User: The target is an AlpA family phage regulatory protein: MSTTFISPTPEQRLQVLRNYGEQGDRLVRERERQRITSISRSTAWKLEQVGKFPQRKSIGLKSCGWLLSDLLCWINER

The starting antibody Fv, numbered sequentially along each chain, is: VH: QVQLVQSGAEVKKPGASVKVSCKAFGYTPIGLPIHWVRQAPGQGLEWVGWIILGLGLTNYAQKFQGRVTMTRDTSISTAYMELSRLRSDDTAVYYCARAEPLIGGLAIWGQGTMVTVSS VL: DIQMTQSPSSVSASVGDRVTIACRASESVYGFLNWYQQRPGKAPQLLIYAASRLHSGVPSRFSGSGSGTDFTLTINSLQPEDFATYYCQQSYTDAQTFGGGTKLEIK

Predicted starting complex, target first:
Amino acid sequence: MSTTFISPTPEQRLQVLRNYGEQGDRLVRERERQRITSISRSTAWKLEQVGKFPQRKSIGLKSCGWLLSDLLCWINER
Amino acid sequence: QVQLVQSGAEVKKPGASVKVSCKAFGYTPIGLPIHWVRQAPGQGLEWVGWIILGLGLTNYAQKFQGRVTMTRDTSISTAYMELSRLRSDDTAVYYCARAEPLIGGLAIWGQGTMVTVSS
Amino acid sequence: DIQMTQSPSSVSASVGDRVTIACRASESVYGFLNWYQQRPGKAPQLLIYAASRLHSGVPSRFSGSGSGTDFTLTINSLQPEDFATYYCQQSYTDAQTFGGGTKLEIK
């Protein structure tokens, strides 16, 4: 069974945000990411390294986060 | 309307194994872990481990390493917990539980499965 | 694994009383601390997540506070239905450990 995370299409992003009652996409930092996905920082990092978790996006020099729509799609996909 | 429904009570002899099922009904984000938590009679809650249905990825409490195996069948939205080499102090109610999306705590619990280990 | 210590192990109180239950983690769990209520013969029910956020449907007489290692559950103006066992649980690490529980009994 493939577990590689594939970036959602714009249509998939809109659908998942609507399903969760979110008004738009946004960047999510580590503490909120952990609440959304219910996995530890170390587990998320390990999965990201092998392409099984959404990649972080840089926000600036020392900031990064995930797209909310990526995280929501991830918890619904295999 | 999300629901977790577990298999029925089991009575086992020491040294045997038991396999408990947990079937998810309703909206089931398969990327969220299904947790297993047990409670011996008159005792507190003890975390056993979790499994992510979509990935098959597991994490076990150190106490249960080597005796517990968690599996799943995603086609029927079901998680399984198998505990081997049973002893009397494994007598407990075994719960499965899951978070709601966007909420970090275990909001959804199965009804529990009583496992009794006696000679 | 992170050890969770609850105190007291039991409390006797009267309807209308204010009760405070403490939970301490052996190392920081930041704000990843949840509280559960368990009535006899029933599965636990989530009361509070993220240290201080009330789960849907939980009465406002329940409140949670703390961060890092020291956490408190407070029940204001106890009601008859509040006599139950309460558990804290850290969800910071994958090994999501519970406190030993606090049994709240009617005086």

All structures and binding outcomes here are computer predictions, not measurements.

Light-chain Ser91 hydrogen-bonds through its backbone to target Gln34. Tell me whether Ser91Asp affects binding.

Advisor: It seems to: predicted binding weakens, so the starting design remains the template. No reliable pose emerges. Aspartate could make the same backbone bond, so its size or charge may be the difficulty.

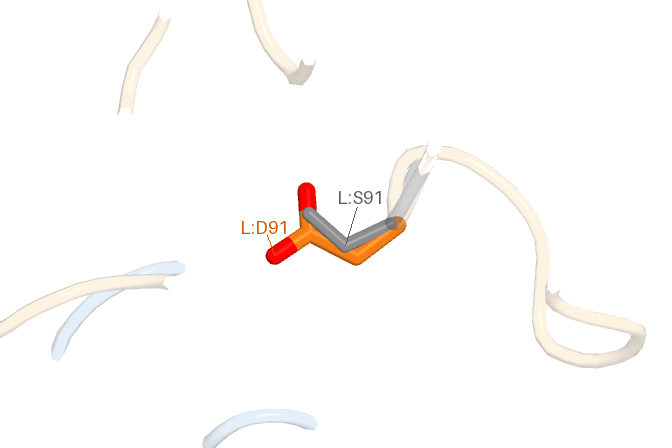
Light-chain Ser91Asp on the template's pose, with the old side chain gray and the new orange; target residues, blue elsewhere, are too distant to draw. Only one of the repeated predictions is pictured each time, with dashes for its possible hydrogen bonds; the text counts only contacts that most of the models share.

User: Heavy-chain Leu32 rests against target Thr37 and Ile75, and light-chain Tyr30 grazes target Arg31. What's the effect of Leu32Gly with Tyr30Gly?

Advisor: Negative, as predicted, with an uncertain pose. Glycines probably remove packing and loosen the loops, though neither mutation is tested alone.

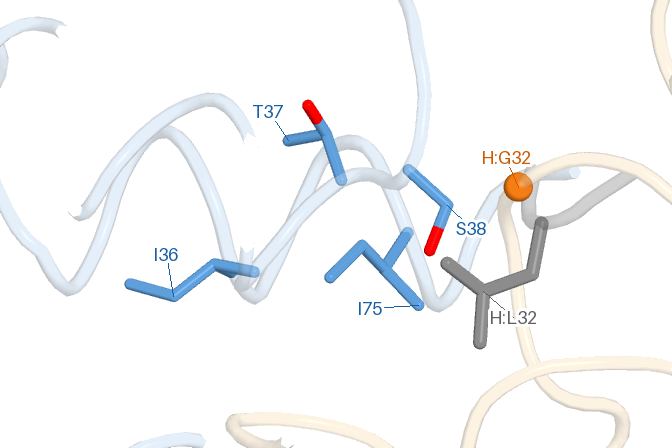
Heavy-chain Leu32Gly with target Ile36, Thr37, Ser38 and Ile75.

User: Heavy-chain Gly31 shares a backbone hydrogen bond with target Ile75, and heavy-chain Ile103 brushes target Arg35 and Ser38. Give a verdict on Gly31Phe with Ile103Asp: tighter, looser or the same?

Advisor: Much looser, by prediction. The variant has no dependable pose, but the ring may crowd its neighbors, or aspartate may suit a formerly nonpolar spot poorly.

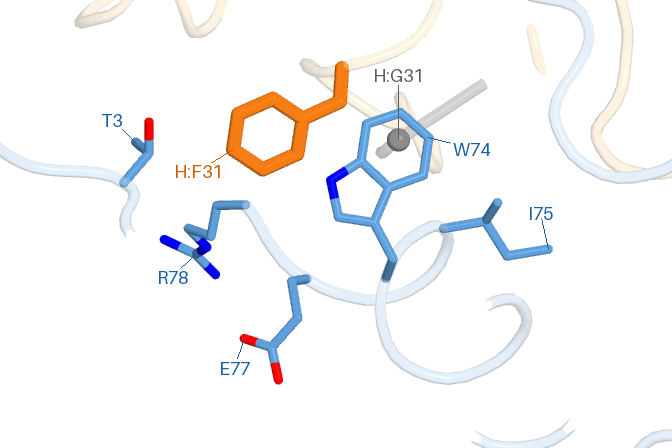
Heavy-chain Gly31Phe with target Trp74, Ile75, Glu77 and Arg78.

User: Heavy-chain Pro33 lies against target Ser38 and Ile39. Does Pro33Leu affect binding?

Advisor: It appears to: modelled binding weakens, and the new contacts are unclear. Leucine is also nonpolar, so proline's compact, rigid ring is probably what matters.

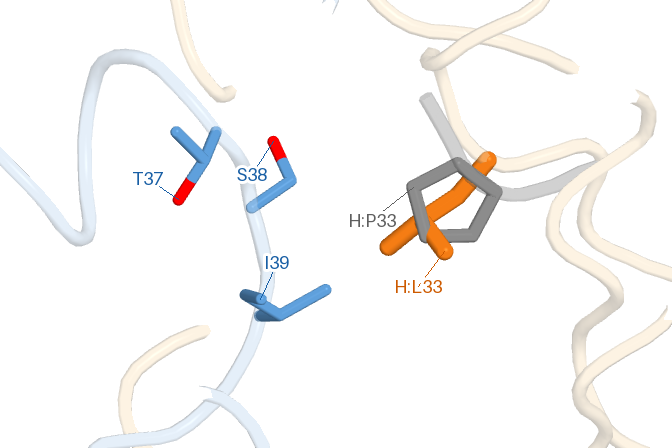
Heavy-chain Pro33Leu with target Thr37, Ser38 and Ile39.

User: Heavy-chain Gly104 just reaches target Arg35. What's the effect of Gly104Leu plus light-chain Ser91His, at the serine bonded to target Gln34?

Advisor: Strongly negative in the prediction, with no settled pose. Both mutations enlarge small residues, so crowding at either site is plausible.

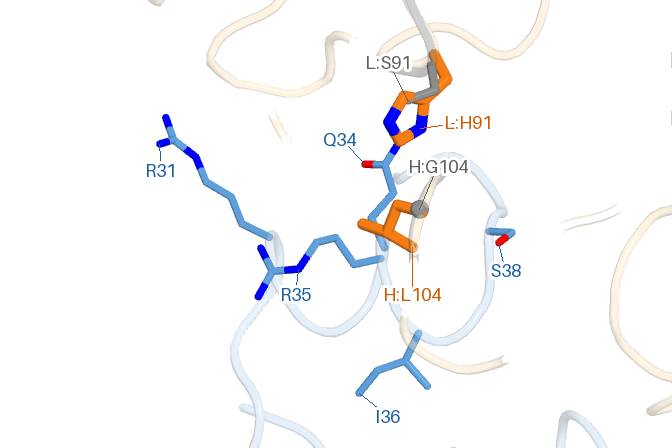
Heavy-chain Gly104Leu and light-chain Ser91His on the template's pose, with target Arg31, Gln34 and Arg35.

User: What's the verdict on heavy-chain Gly31Asn, at the glycine whose backbone bonds to target Ile75?

Advisor: Tighter, by prediction, and this variant becomes the template. Asn31 keeps that bond, adds hydrogen bonds to the backbone of target Trp74 and Glu77, and nestles against Trp74 and Ile75. Its small amide probably satisfies backbone groups that glycine cannot reach.

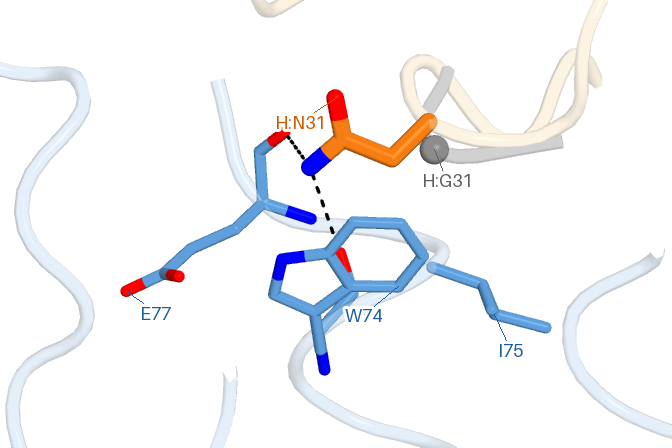
Heavy-chain Gly31Asn with target Trp74, Ile75 and Glu77.

User: The backbone of light-chain Tyr92 hydrogen-bonds to target Gln34. Tell me whether Tyr92Lys matters.

Advisor: It seems to: predicted binding weakens sharply, leaving no trustworthy pose. A backbone contact doesn't explain that. The ring may support the loop, or lysine may be unwelcome near the target's arginines.

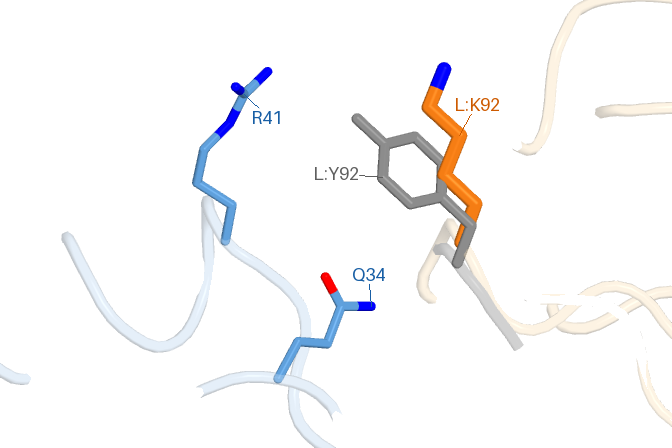
Light-chain Tyr92Lys on the template's pose, with target Gln34 and Arg41.

User: Heavy-chain Ala99 lightly touches target Ser38, while heavy-chain Gly104 now skims target Arg35 and Ser38. What's the effect of Ala99Ile with Gly104Asp?

Advisor: Strongly negative, as computed. Ile99 presses on Ser38 and Asp104 forms a salt bridge with Arg35, which also no longer sits near the like-charged light-chain Arg53. However, the pose shifts and heavy-chain Pro33 loses target Ile39. The added bulk may cost more in overall fit than the new contacts return.

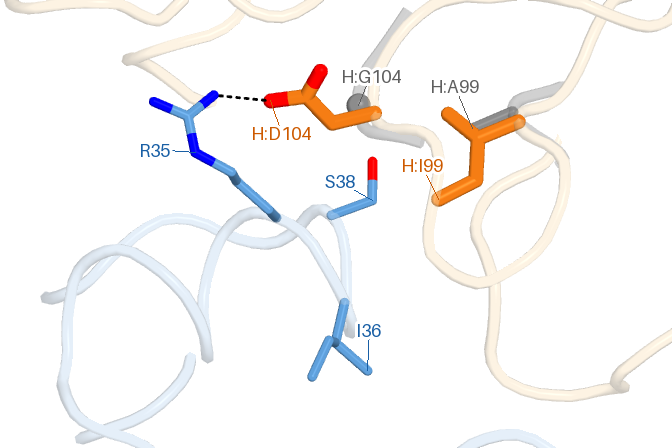
Heavy-chain Gly104Asp and Ala99Ile with target Arg35, Ile36 and Ser38.

User: Heavy-chain Pro29 sits against target Ile75. Is Pro29Asp tighter, looser or the same?

Advisor: Far looser is the prediction, and the pose is unresolved. Aspartate likely puts charge beside a hydrophobic side chain while removing proline's restraint on the loop.

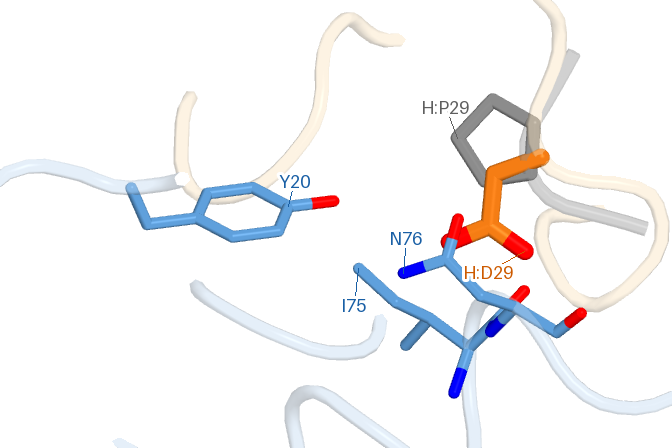
Heavy-chain Pro29Asp on the template's pose, with target Tyr20, Ile75 and Asn76.

User: Heavy-chain Tyr27 packs and hydrogen-bonds with target Tyr20 and Asn76, and light-chain Phe32 leans on target Arg31 and Gln34. Does Tyr27Leu with Phe32Arg affect binding?

Advisor: It seems to: computed binding weakens. Leu27 makes no lasting contact, and Arg32 keeps only Gln34. Heavy-chain Leu102 also loses target Tyr20, and light-chain Tyr30 loses target Arg31. Either missing ring could be responsible, as could the added positive charge.

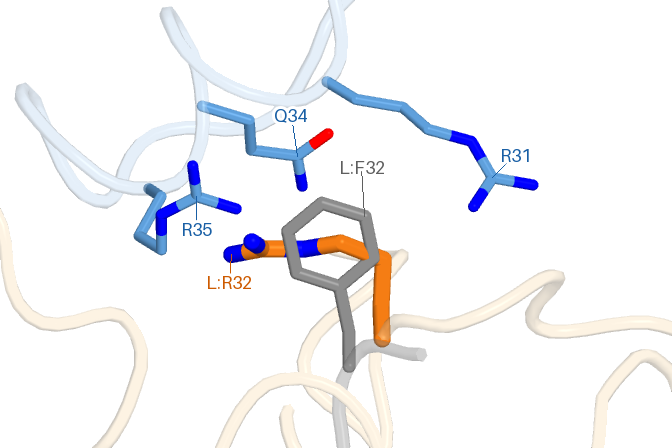
Light-chain Phe32Arg with target Arg31, Gln34 and Arg35.

User: Heavy-chain Leu32 contacts target Thr37 and Ile75, and heavy-chain Leu102 contacts target Tyr20 and Ile36. What's the effect of Leu32Ile with Leu102Phe?

Advisor: Strongly positive in the prediction, making this the new template. Phe102 keeps leucine's contacts, reaches target Leu68 and Leu72, and gains a backbone-to-backbone hydrogen bond with target Arg35. Ile32 retains only Ile75, and light-chain Asp94 loses its bond to the backbone of target Ser40. The larger ring plausibly fills a hydrophobic pocket, but the two mutations' contributions can't be separated.

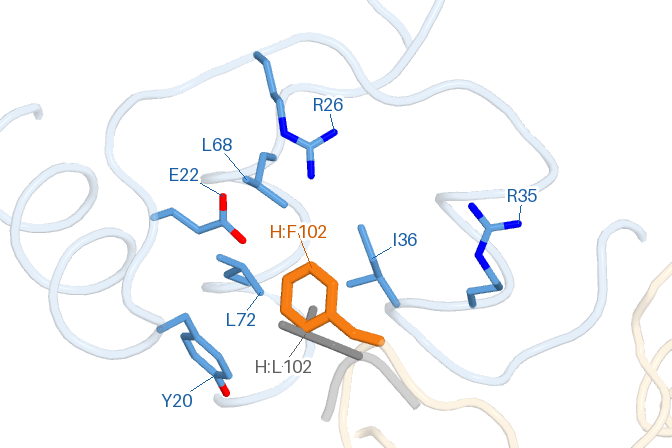
Heavy-chain Leu102Phe with target Tyr20, Arg35, Ile36, Leu68 and Leu72.

User: Heavy-chain Pro101 tucks against target Tyr20 and Ile75. Give a verdict on Pro101Glu.

Advisor: Much looser, as modelled, without a reliable pose. Glutamate is probably costly to bury against these residues, and the loop may need proline's stiffness.

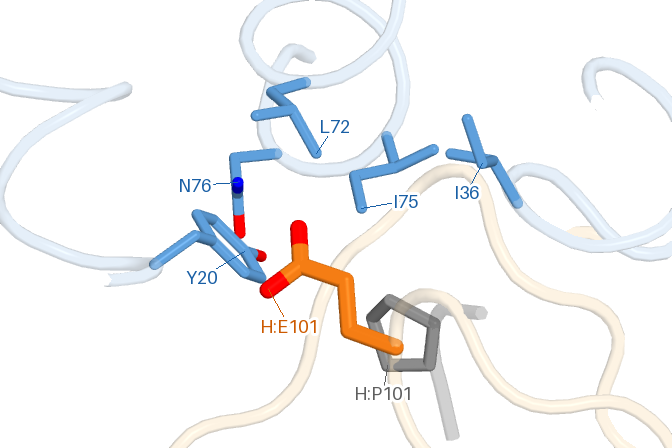
Heavy-chain Pro101Glu on the template's pose, with target Tyr20, Ile36, Leu72 and Ile75.

User: Heavy-chain Leu57 meets target Leu47, and light-chain Ser91 still bonds to target Gln34. Tell me whether Leu57Pro with Ser91Glu changes binding.

Advisor: It appears to: expected binding falls steeply, and the contacts can't be placed. Proline may distort its loop, while glutamate may share aspartate's difficulty at light-chain position 91.

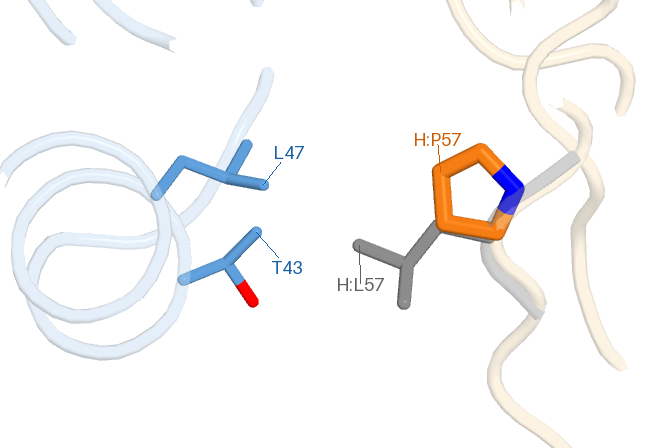
Heavy-chain Leu57Pro on the template's pose, with target Thr43 and Leu47.

User: What's the effect of heavy-chain Leu57Gln and Ala99His, replacing the leucine on target Leu47 and the alanine grazing target Ser38?

Advisor: Strongly negative, by prediction, with the pose in doubt. Glutamine may weaken a hydrophobic contact, or histidine may not fit in alanine's space.

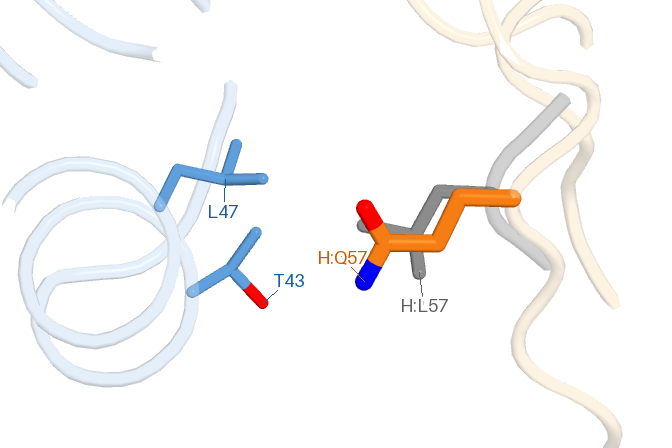
Heavy-chain Leu57Gln on the template's pose, with target Thr43 and Leu47.

User: Heavy-chain Glu100 makes only glancing contact with target Ser38. Is Glu100Ser tighter, looser or the same?

Advisor: Far looser, as computed. Ser100 has no stable target contact, the pose moves, and heavy-chain Phe102 loses its backbone bond to target Arg35. Glutamate's own contact hardly explains this, so it may help hold the loop in shape.

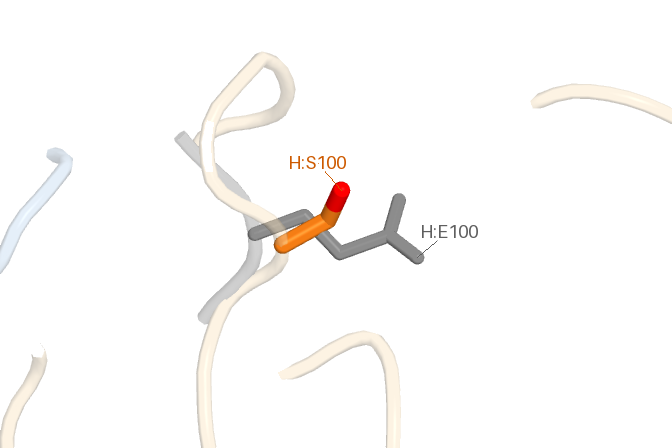
Heavy-chain Glu100Ser with the template laid onto the variant's pose and no target residue near enough to draw.

User: Which variant ranks best overall?

Advisor: The one carrying heavy-chain Gly31Asn, Leu32Ile and Leu102Phe, predicted to bind far better than the start: VH: QVQLVQSGAEVKKPGASVKVSCKAFGYTPINIPIHWVRQAPGQGLEWVGWIILGLGLTNYAQKFQGRVTMTRDTSISTAYMELSRLRSDDTAVYYCARAEPFIGGLAIWGQGTMVTVSS VL: DIQMTQSPSSVSASVGDRVTIACRASESVYGFLNWYQQRPGKAPQLLIYAASRLHSGVPSRFSGSGSGTDFTLTINSLQPEDFATYYCQQSYTDAQTFGGGTKLEIK

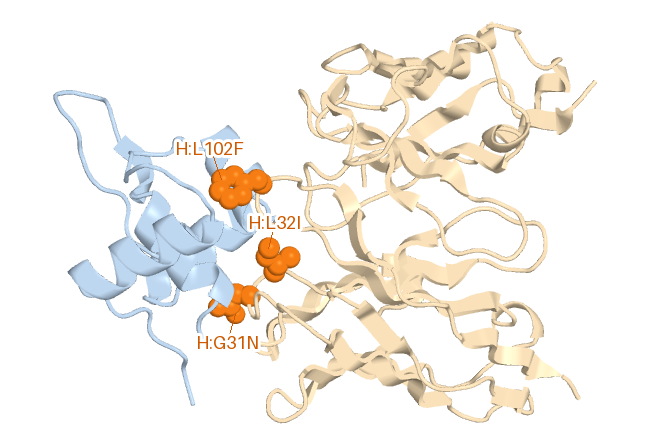
The whole final complex, target pale blue and binder pale orange, with side chains that differ from the start as orange spheres.

User: What does this target want from a binder?

Advisor: The predictions favor nonpolar packing around target Tyr20, Ile36, Leu68, Leu72 and Ile75. Heavy-chain Pro29 and Pro101 supply it alongside Ile32 and Phe102, whose benefit is seen only as a pair. Nearby, they favor hydrogen bonding: a small amide at heavy-chain position 31 for the target's backbone, and probably heavy-chain Tyr27 for target Tyr20 and Asn76.

The best variant also keeps compact heavy-chain Pro33 on target Ser38 and Ile39, and hydrophobic heavy-chain Leu55 and Leu57 on target Leu47. Aromatic light-chain Phe32 and Tyr92 and small Ser91 gather around target Gln34, while polar light-chain Asp94 bonds to target Ser40 and Thr43.

The predictions disfavor acidic replacements for heavy-chain Pro29, Pro101 or light-chain Ser91, lysine for light-chain Tyr92, and trimming heavy-chain Glu100 to serine. Paired mutations suggest, less firmly, keeping heavy-chain Ala99 and Gly104 small, even when a larger residue offers a salt bridge.